The surface this binder covered on its target, an HK97 gp10 family phage protein from Alphaproteobacteria, combined the exposed edge of a β-strand with a largely hydrophobic stretch formed by the surrounding helices. All structures and binding outcomes here are computed predictions, with no affinity measurements behind them.

The target: MTIIGLDKLNRKLKTIPREAETAAKDAVVKGANEIAALQRSLVPVVDGDLQDSIHVTNPGESTPPYSQPGGQRTAKDLEAIVTAGNSKVRYAHLVEFGTAQHVNAGIFAGTKNPGTTARPFFWPGFRALRKRVKSRITRSINKAVREAAQKGGTNP

The starting design, an 86-residue minibinder: QNHTIILPVNKNLIKLKYFIETFILSKPRSALKKSGGIRALVEELFDVSDDEEDDDEFSEALQEVFDRLSERFGDEFAAAEAELAD

Folding the sequences together gives this model.
Amino acid sequence: MTIIGLDKLNRKLKTIPREAETAAKDAVVKGANEIAALQRSLVPVVDGDLQDSIHVTNPGESTPPYSQPGGQRTAKDLEAIVTAGNSKVRYAHLVEFGTAQHVNAGIFAGTKNPGTTARPFFWPGFRALRKRVKSRITRSINKAVREAAQKGGTNP
Amino acid sequence: QNHTIILPVNKNLIKLKYFIETFILSKPRSALKKSGGIRALVEELFDVSDDEEDDDEFSEALQEVFDRLSERFGDEFAAAEAELAD
Repeated sequence: MTIIGLDKLNRKLKTIPREAETAAKDAVVKGANEIAALQRSLVPVVDGDLQDSIHVTNPGESTPPYSQPGGQRTAKDLEAIVTAGNSKVRYAHLVEFGTAQHVNAGIFAGTKNPGTTARPFFWPGFRALRKRVKSRITRSINKAVREAAQKGGTNP
Repeated sequence: QNHTIILPVNKNLIKLKYFIETFILSKPRSALKKSGGIRALVEELFDVSDDEEDDDEFSEALQEVFDRLSERFGDEFAAAEAELAD
């Protein structure tokens, strides 16, 4: 898919107003923190480690280290990242999706371990706020852009 | 097995929005009354050719231009937009 008119126009574009850049950074961080706050309210709390592992990575910072493929990711300058899990807490997926029933060994040989019921928190928190967060990011940028254009757009 | 959500903003979209706003602010109200006014303004803004492809991002940018023109020029834009939809 090609956007030829936008590509030609984008090659002419040189200016990003600082106010709009700041508004974008603030809006993605605010949206990320709102999603994380809802996720923290949904996550089951035993010792609080999983809840505390829900992390917002600000623009330019790196996500918590952990041993999955990809490891860490550094947020771009207009990007915020929400993660669940870290090097101490590697079981977020088990809480989200639950575990299968299995049979115990050792002293409890022959007994059943019923597994765990899914307790979704991460994706429902995102889905619940996705549209609202996107809309506020867009509105914040549009407002800053319009104000910057009016400030710089005097009649010659 | 981490869970990750990324909230990105495309810098090029911010630059485009700023250019659209400054472009629209530079146009006098009379530009919409000229023959082909809305079409001519859109063609000037995008430098569009016959080989332009359909795209969700292009359609959104075009809709944003129409929204901004309607916001600035009111009823005159509404009449001109109806002509373009034809």

The binder laid a short strand along the target's, with H3, I5, L7 and V9 making backbone hydrogen bonds to target A84, V82, A80 and L78, respectively. Its first helix then ran between target L13 and I16 on one side and V145 and A149 on the other. Each mutant was built on the template, meaning the best design so far, and compared with it.

R68K was predicted to be neutral for binding, relative to the template. Neither arginine nor lysine at this spot in the binder's fourth helix had a steady contact with the target, and the swap preserved the positive charge. The pose shifted and picked up contacts elsewhere, to no net benefit.

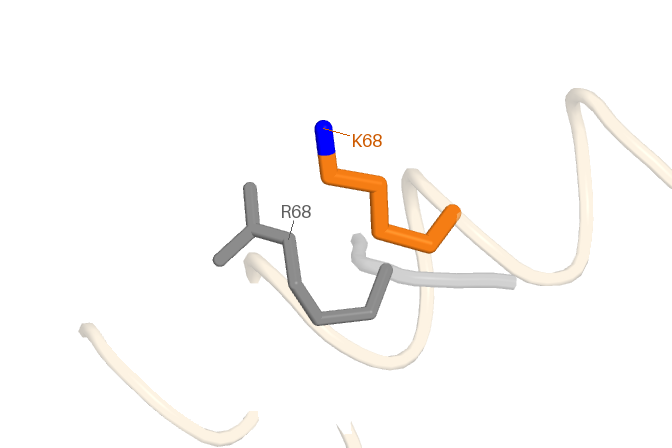
R68K, with the old binder laid onto the new pose and no target residue close enough to draw; close-ups show old side chains in gray, new ones in orange and target residues in blue. The close-ups each come from a single predicted structure, whose polar contacts are dashed; the text follows the consensus of the predictions, so the two can differ.

Next came I5V with L16H. Together they hurt predicted binding. In the strand, valine kept isoleucine's backbone bond to target V82 and its contacts with target F122, W123 and F126. In the first helix, histidine lost leucine's contact with target L13, and the pose moved. Giving up that hydrophobic contact may have been the cost, though the pair could not be separated.

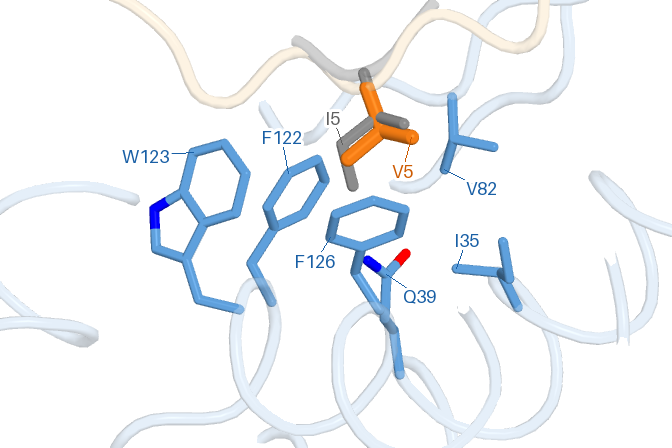
I5V beside target V82, F122, W123 and F126.

When I5M and I14E were modeled together, the complex was severely destabilized, and no reliable pose emerged. Binder I5 had rested against the target's aromatic cluster, and I14, in the first helix, against target I16 and I141. Putting a carboxylate between two isoleucines is a plausible cause, but the longer, more flexible methionine could also have contributed.

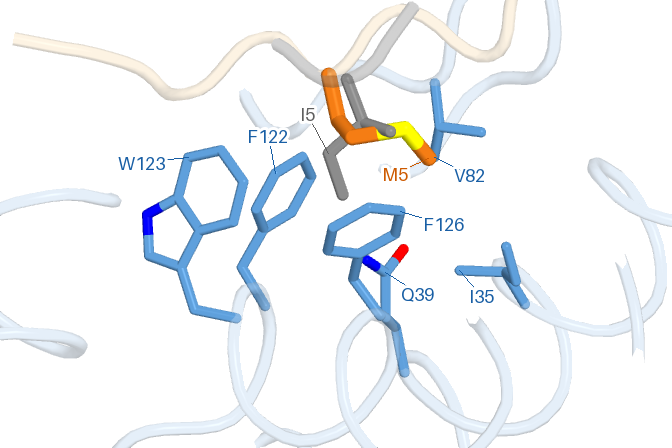
I5M with target V82, F122, W123 and F126.

R68Y made no appreciable difference to predicted binding. Tyrosine, like arginine and lysine before it, found no lasting partner on the target, so this fourth-helix position seemed indifferent to a trade of charge for an aromatic ring.

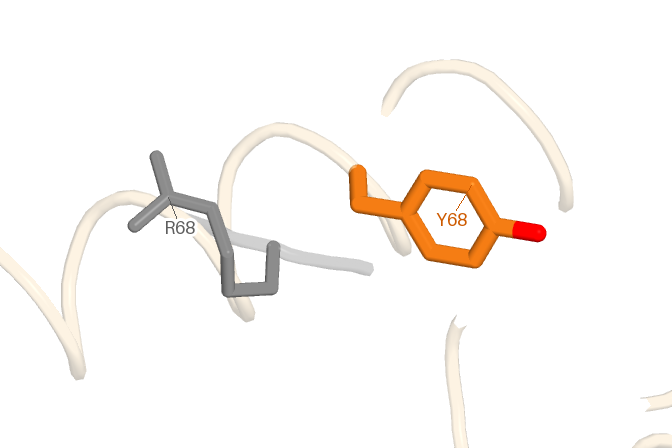
R68Y, with the old binder laid onto the new pose and no target residue within drawing range.

Once P8D and F19L were in the sequence, predicted affinity was essentially unchanged. Proline, at the end of the binder's strand, had only grazed target L78 and E79. Aspartate made fuller contact with E79 but brought like charges together. In the first helix, leucine merely brushed target K12 and L13, where phenylalanine had leaned on L9 and L13. Contacts gained elsewhere may have offset these drawbacks.

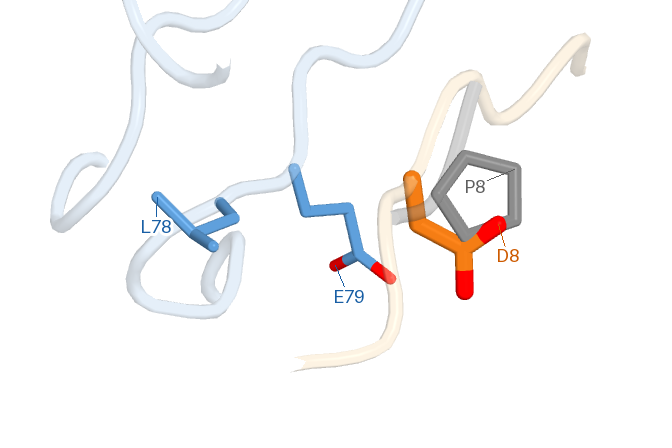
P8D next to target L78 and E79.

With Y18K and E53L in the binder, the modeled complex was less stable. The first-helix tyrosine had spanned target T15, P17, V145, A148 and A149. Lysine kept P17 and hydrogen-bonded to the backbone of target K12 and T15, but let go of the other helix. The pose shifted, and binder T22 lost target A149 too. Loop position 53 had no steady contact either way, making the missing ring the likelier explanation.

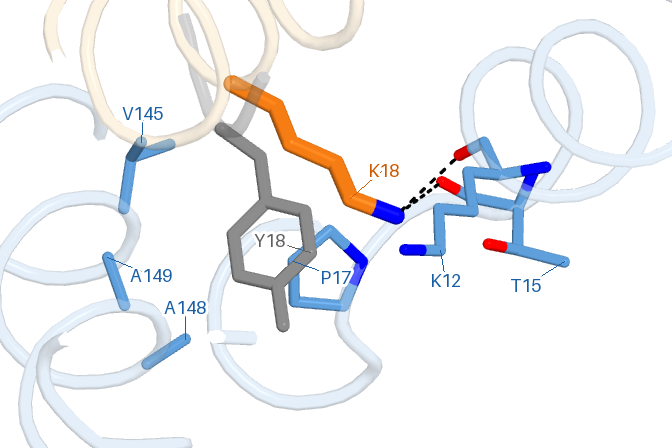
Y18K among target K12, T15, P17, V145, A148 and A149.

I5V paired with E52F was computed to be neutral for binding. Valine again preserved the strand's contacts. The loop glutamate had skimmed target I3 and L6, while phenylalanine settled against nothing; the pose shifted, and binder K17 lost its side-chain packing with target V145. Valine thus looked tolerable at position 5, adding to the suspicion that L16H had caused the earlier drop.

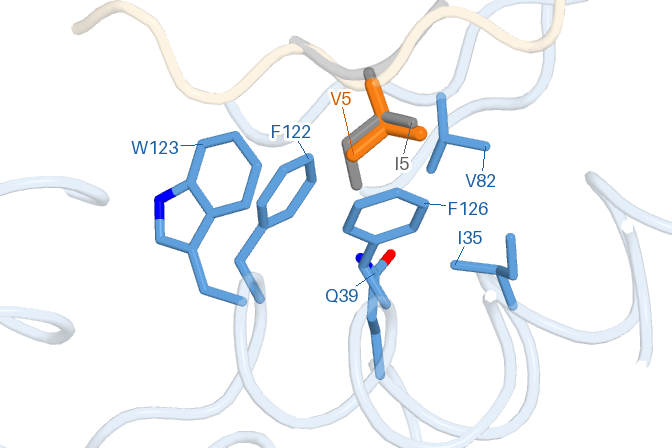
I5V against target V82, F122, W123 and F126.

Now consider P8S with E52A. The pair helped predicted binding and became the new template. Serine lay against target E79, which proline had hardly reached, without aspartate's negative charge. Alanine gave up the loop's faint contacts with target I3 and L6. As the pose shifted, binder N12 met target N10, K15 hydrogen-bonded to the backbone of target L13, and Q63 reached target L6, while T22 left target A149. Neither mutation could be credited alone.

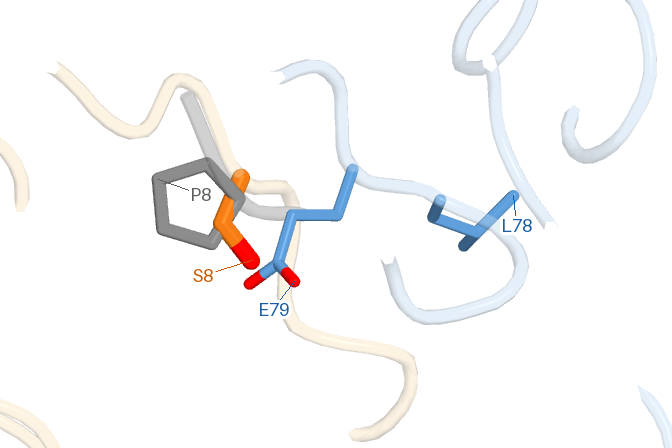
P8S beside target L78 and E79.

When S49I and R68K were modeled on this template, the complex was stabilized, and both were carried forward. Neither position, in the binder's third and fourth helices, held a steady target contact before or after. R68K alone had been neutral on the earlier template, which hints at S49I, but the contacts did not explain the gain.

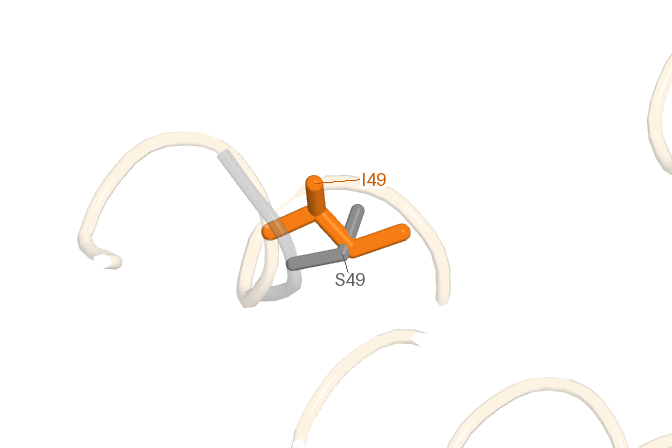
S49I, with no target residue near enough to show.

K27Q was predicted to improve binding, and it joined the template. It removed a positive charge from a binder loop that stayed clear of the target with either residue. Elsewhere, binder N12 gained target L6, and K15 gained target L9 and a hydrogen bond to N10, while a few contacts lapsed, including binder H3's with target F97. The effect appeared indirect, perhaps reflecting less repulsion from a target rich in lysine and arginine.

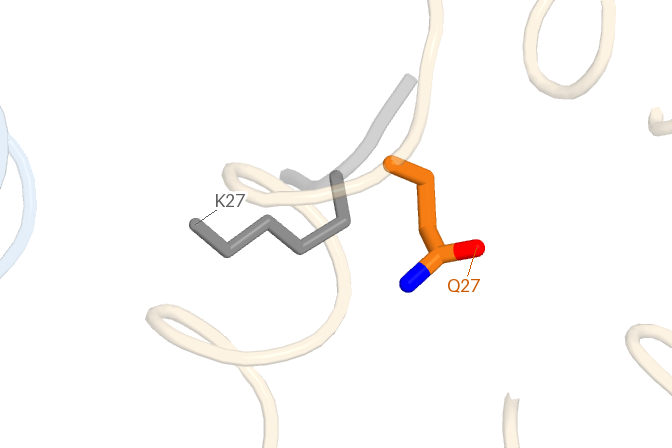
K27Q, with no target residue in drawing range.

Once Q63I was in place, predicted affinity stayed about the same. In the fourth helix, glutamine had just brushed target I3, whereas isoleucine met target M1. Binder F19 gained target L13, but K15 lost target L9 and L62 lost target G5, so contacts seemed to be traded rather than added.

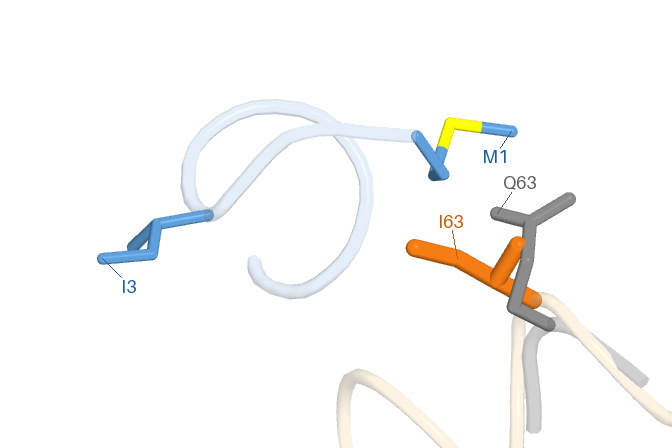
Q63I near target M1 and I3.

When the binder acquired L62F, the modeled complex became less stable. This fourth-helix leucine had sat against target G5 and L6, and the larger ring reached L6 and L9 instead. Binder D50 gained a hydrogen bond to target K134, but T22 and L25 lost their hold on target A149 and Q150. The extra bulk may have pried the end of the first helix away.

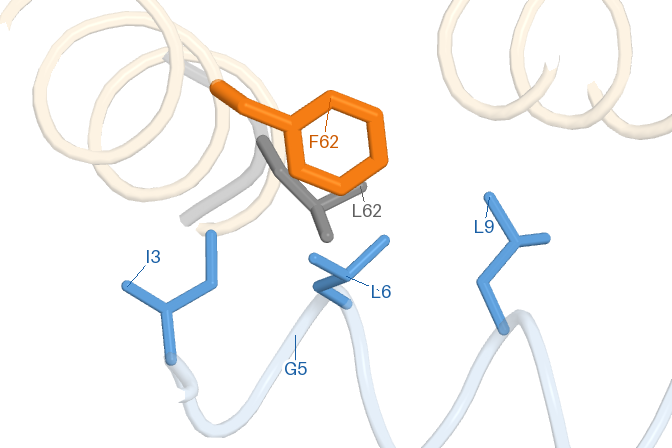
L62F with target I3, G5, L6 and L9, the old binder laid onto the new pose.

E57D with F66E was predicted to be neutral relative to the template. Both lay in the fourth helix, where neither original residue had a steady target contact. Aspartate also had none, while the new glutamate met target I3 and I4, as other binder residues now did. Added contact with the target's N-terminal tail brought no evident reward.

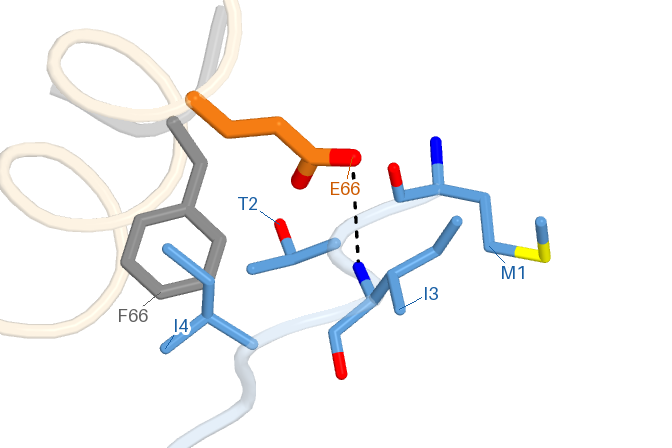
F66E beside target M1, T2, I3 and I4.

Take T4W together with K17N. They badly hurt predicted binding. In the strand, threonine had rested against target T83, whereas tryptophan lay against Q68 and I81. In the first helix, asparagine still touched target N142 and V145 but lacked the longer lysine's hydrogen bond to N142. Binder L7 also lost target V28, and K11 its packing against target D77. A crowded strand, the missing bond or both could have been responsible.

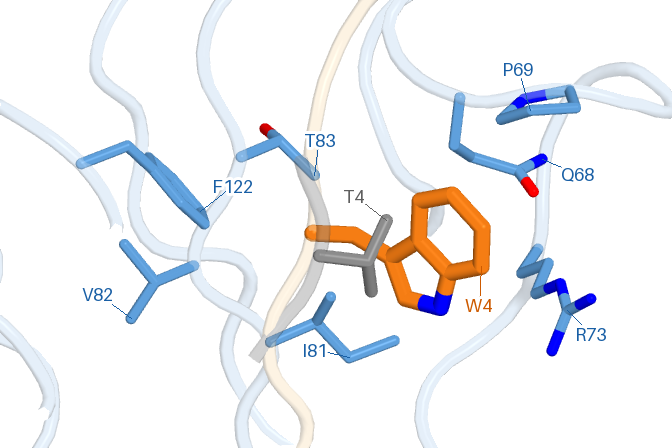
T4W among target Q68, P69, R73, I81 and T83.

When N2F was modeled, the complex was largely unaffected. Near the binder's N-terminus, asparagine had made only glancing contact with target P69 and W123. Phenylalanine settled onto P69, and binder T4 gained a hydrogen bond to target Q68. Aromatic rings often pair well with proline, but this peripheral contact apparently added little.

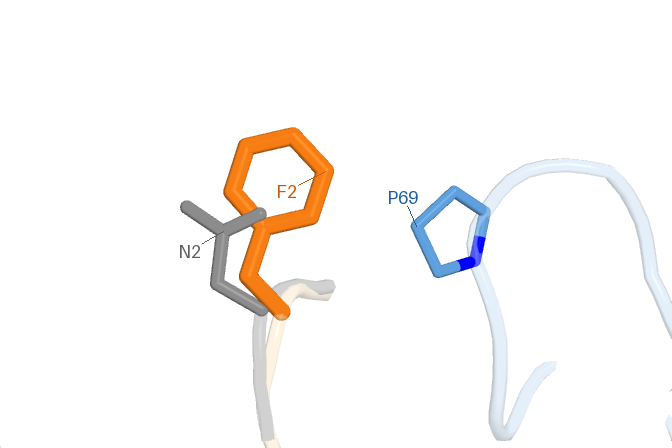
N2F next to target P69.

N12Y left predicted binding much as it was. The first-helix asparagine had touched target L6 and hydrogen-bonded to target N10. Tyrosine touched both but made no such bond, while binder E21 gained a salt bridge with target R146. The gains and losses may simply have balanced.

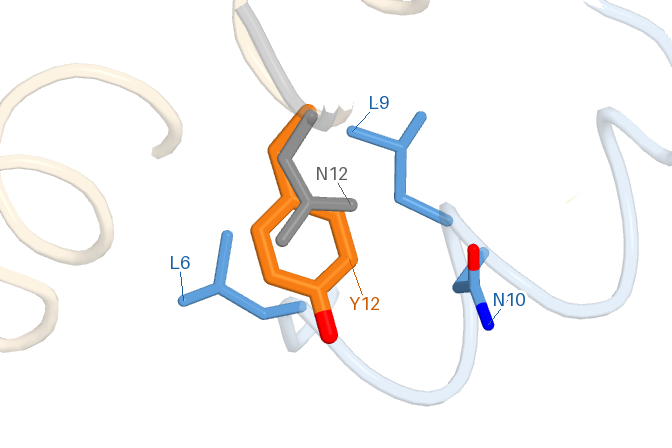
N12Y with target L6, L9 and N10.

Once S8H was in the sequence, predicted affinity was far lower. Histidine formed a hydrogen bond with target E79, which serine had simply lain against, yet binder T22 and L25 came away from target A149 and Q150. Proline, aspartate and serine had all been accommodated at this end of the strand, so the bulkier ring may have disturbed how the following helix sat.

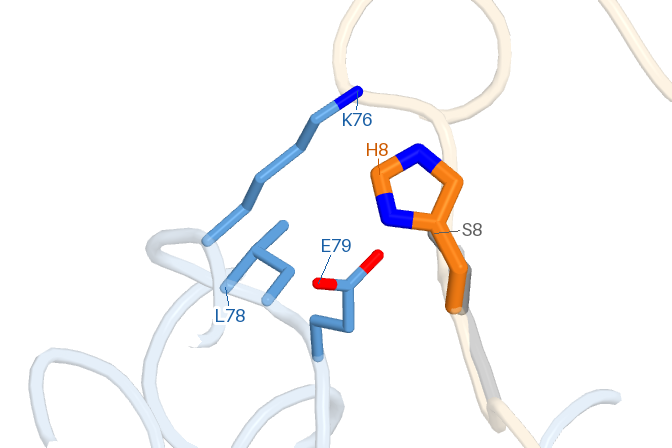
S8H beside target K76, L78 and E79.

The best design overall was the template completed by K27Q, which also carried P8S, S49I, E52A and R68K. It was predicted to bind far better than the starting design, with a confidently modeled interface.

Its sequence: QNHTIILSVNKNLIKLKYFIETFILSQPRSALKKSGGIRALVEELFDVIDDAEDDDEFSEALQEVFDKLSERFGDEFAAAEAELAD

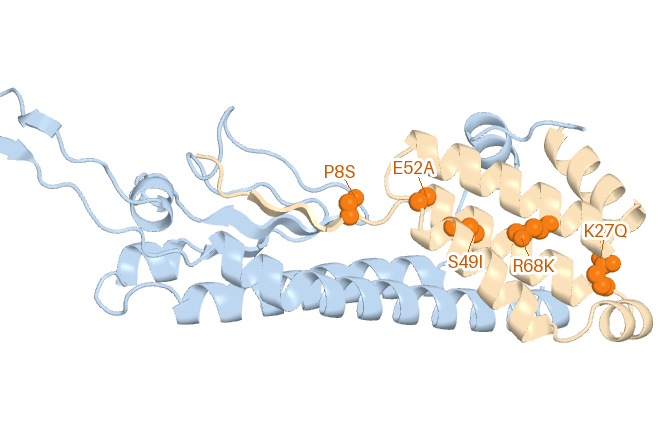
The whole final complex, with the target in pale blue, the binder in pale orange and side chains that differ from the start as orange spheres.

For this target, the predictions favor a binder strand paired with target L78 through A84. Binder position 5 suits a branched hydrophobic residue, isoleucine or probably valine, against target F122, W123 and F126, while L7 and V9 cover the hydrophobic surface around target I35 and I141. Position 8 did best with a small, uncharged serine, and position 4 is safest left as threonine.

Along the first helix, the models favor hydrophobic residues at 14 and 16, lysines at 11 and 17 to reach target D77 and N142, and a broad ring at 18 spanning target P17 and A149, though the evidence for 14, 16, 17 and 18 came from paired mutations. Farther on, they prefer leucine beside target L6 at position 62 and glutamine over lysine at 27. They argue against bulky rings at 8 and 62, and more tentatively against tryptophan at 4 or charge at 14 and 18. New contacts at the rim earned little, and a new hydrogen bond did not rescue designs whose first helix lost its grip on target A149.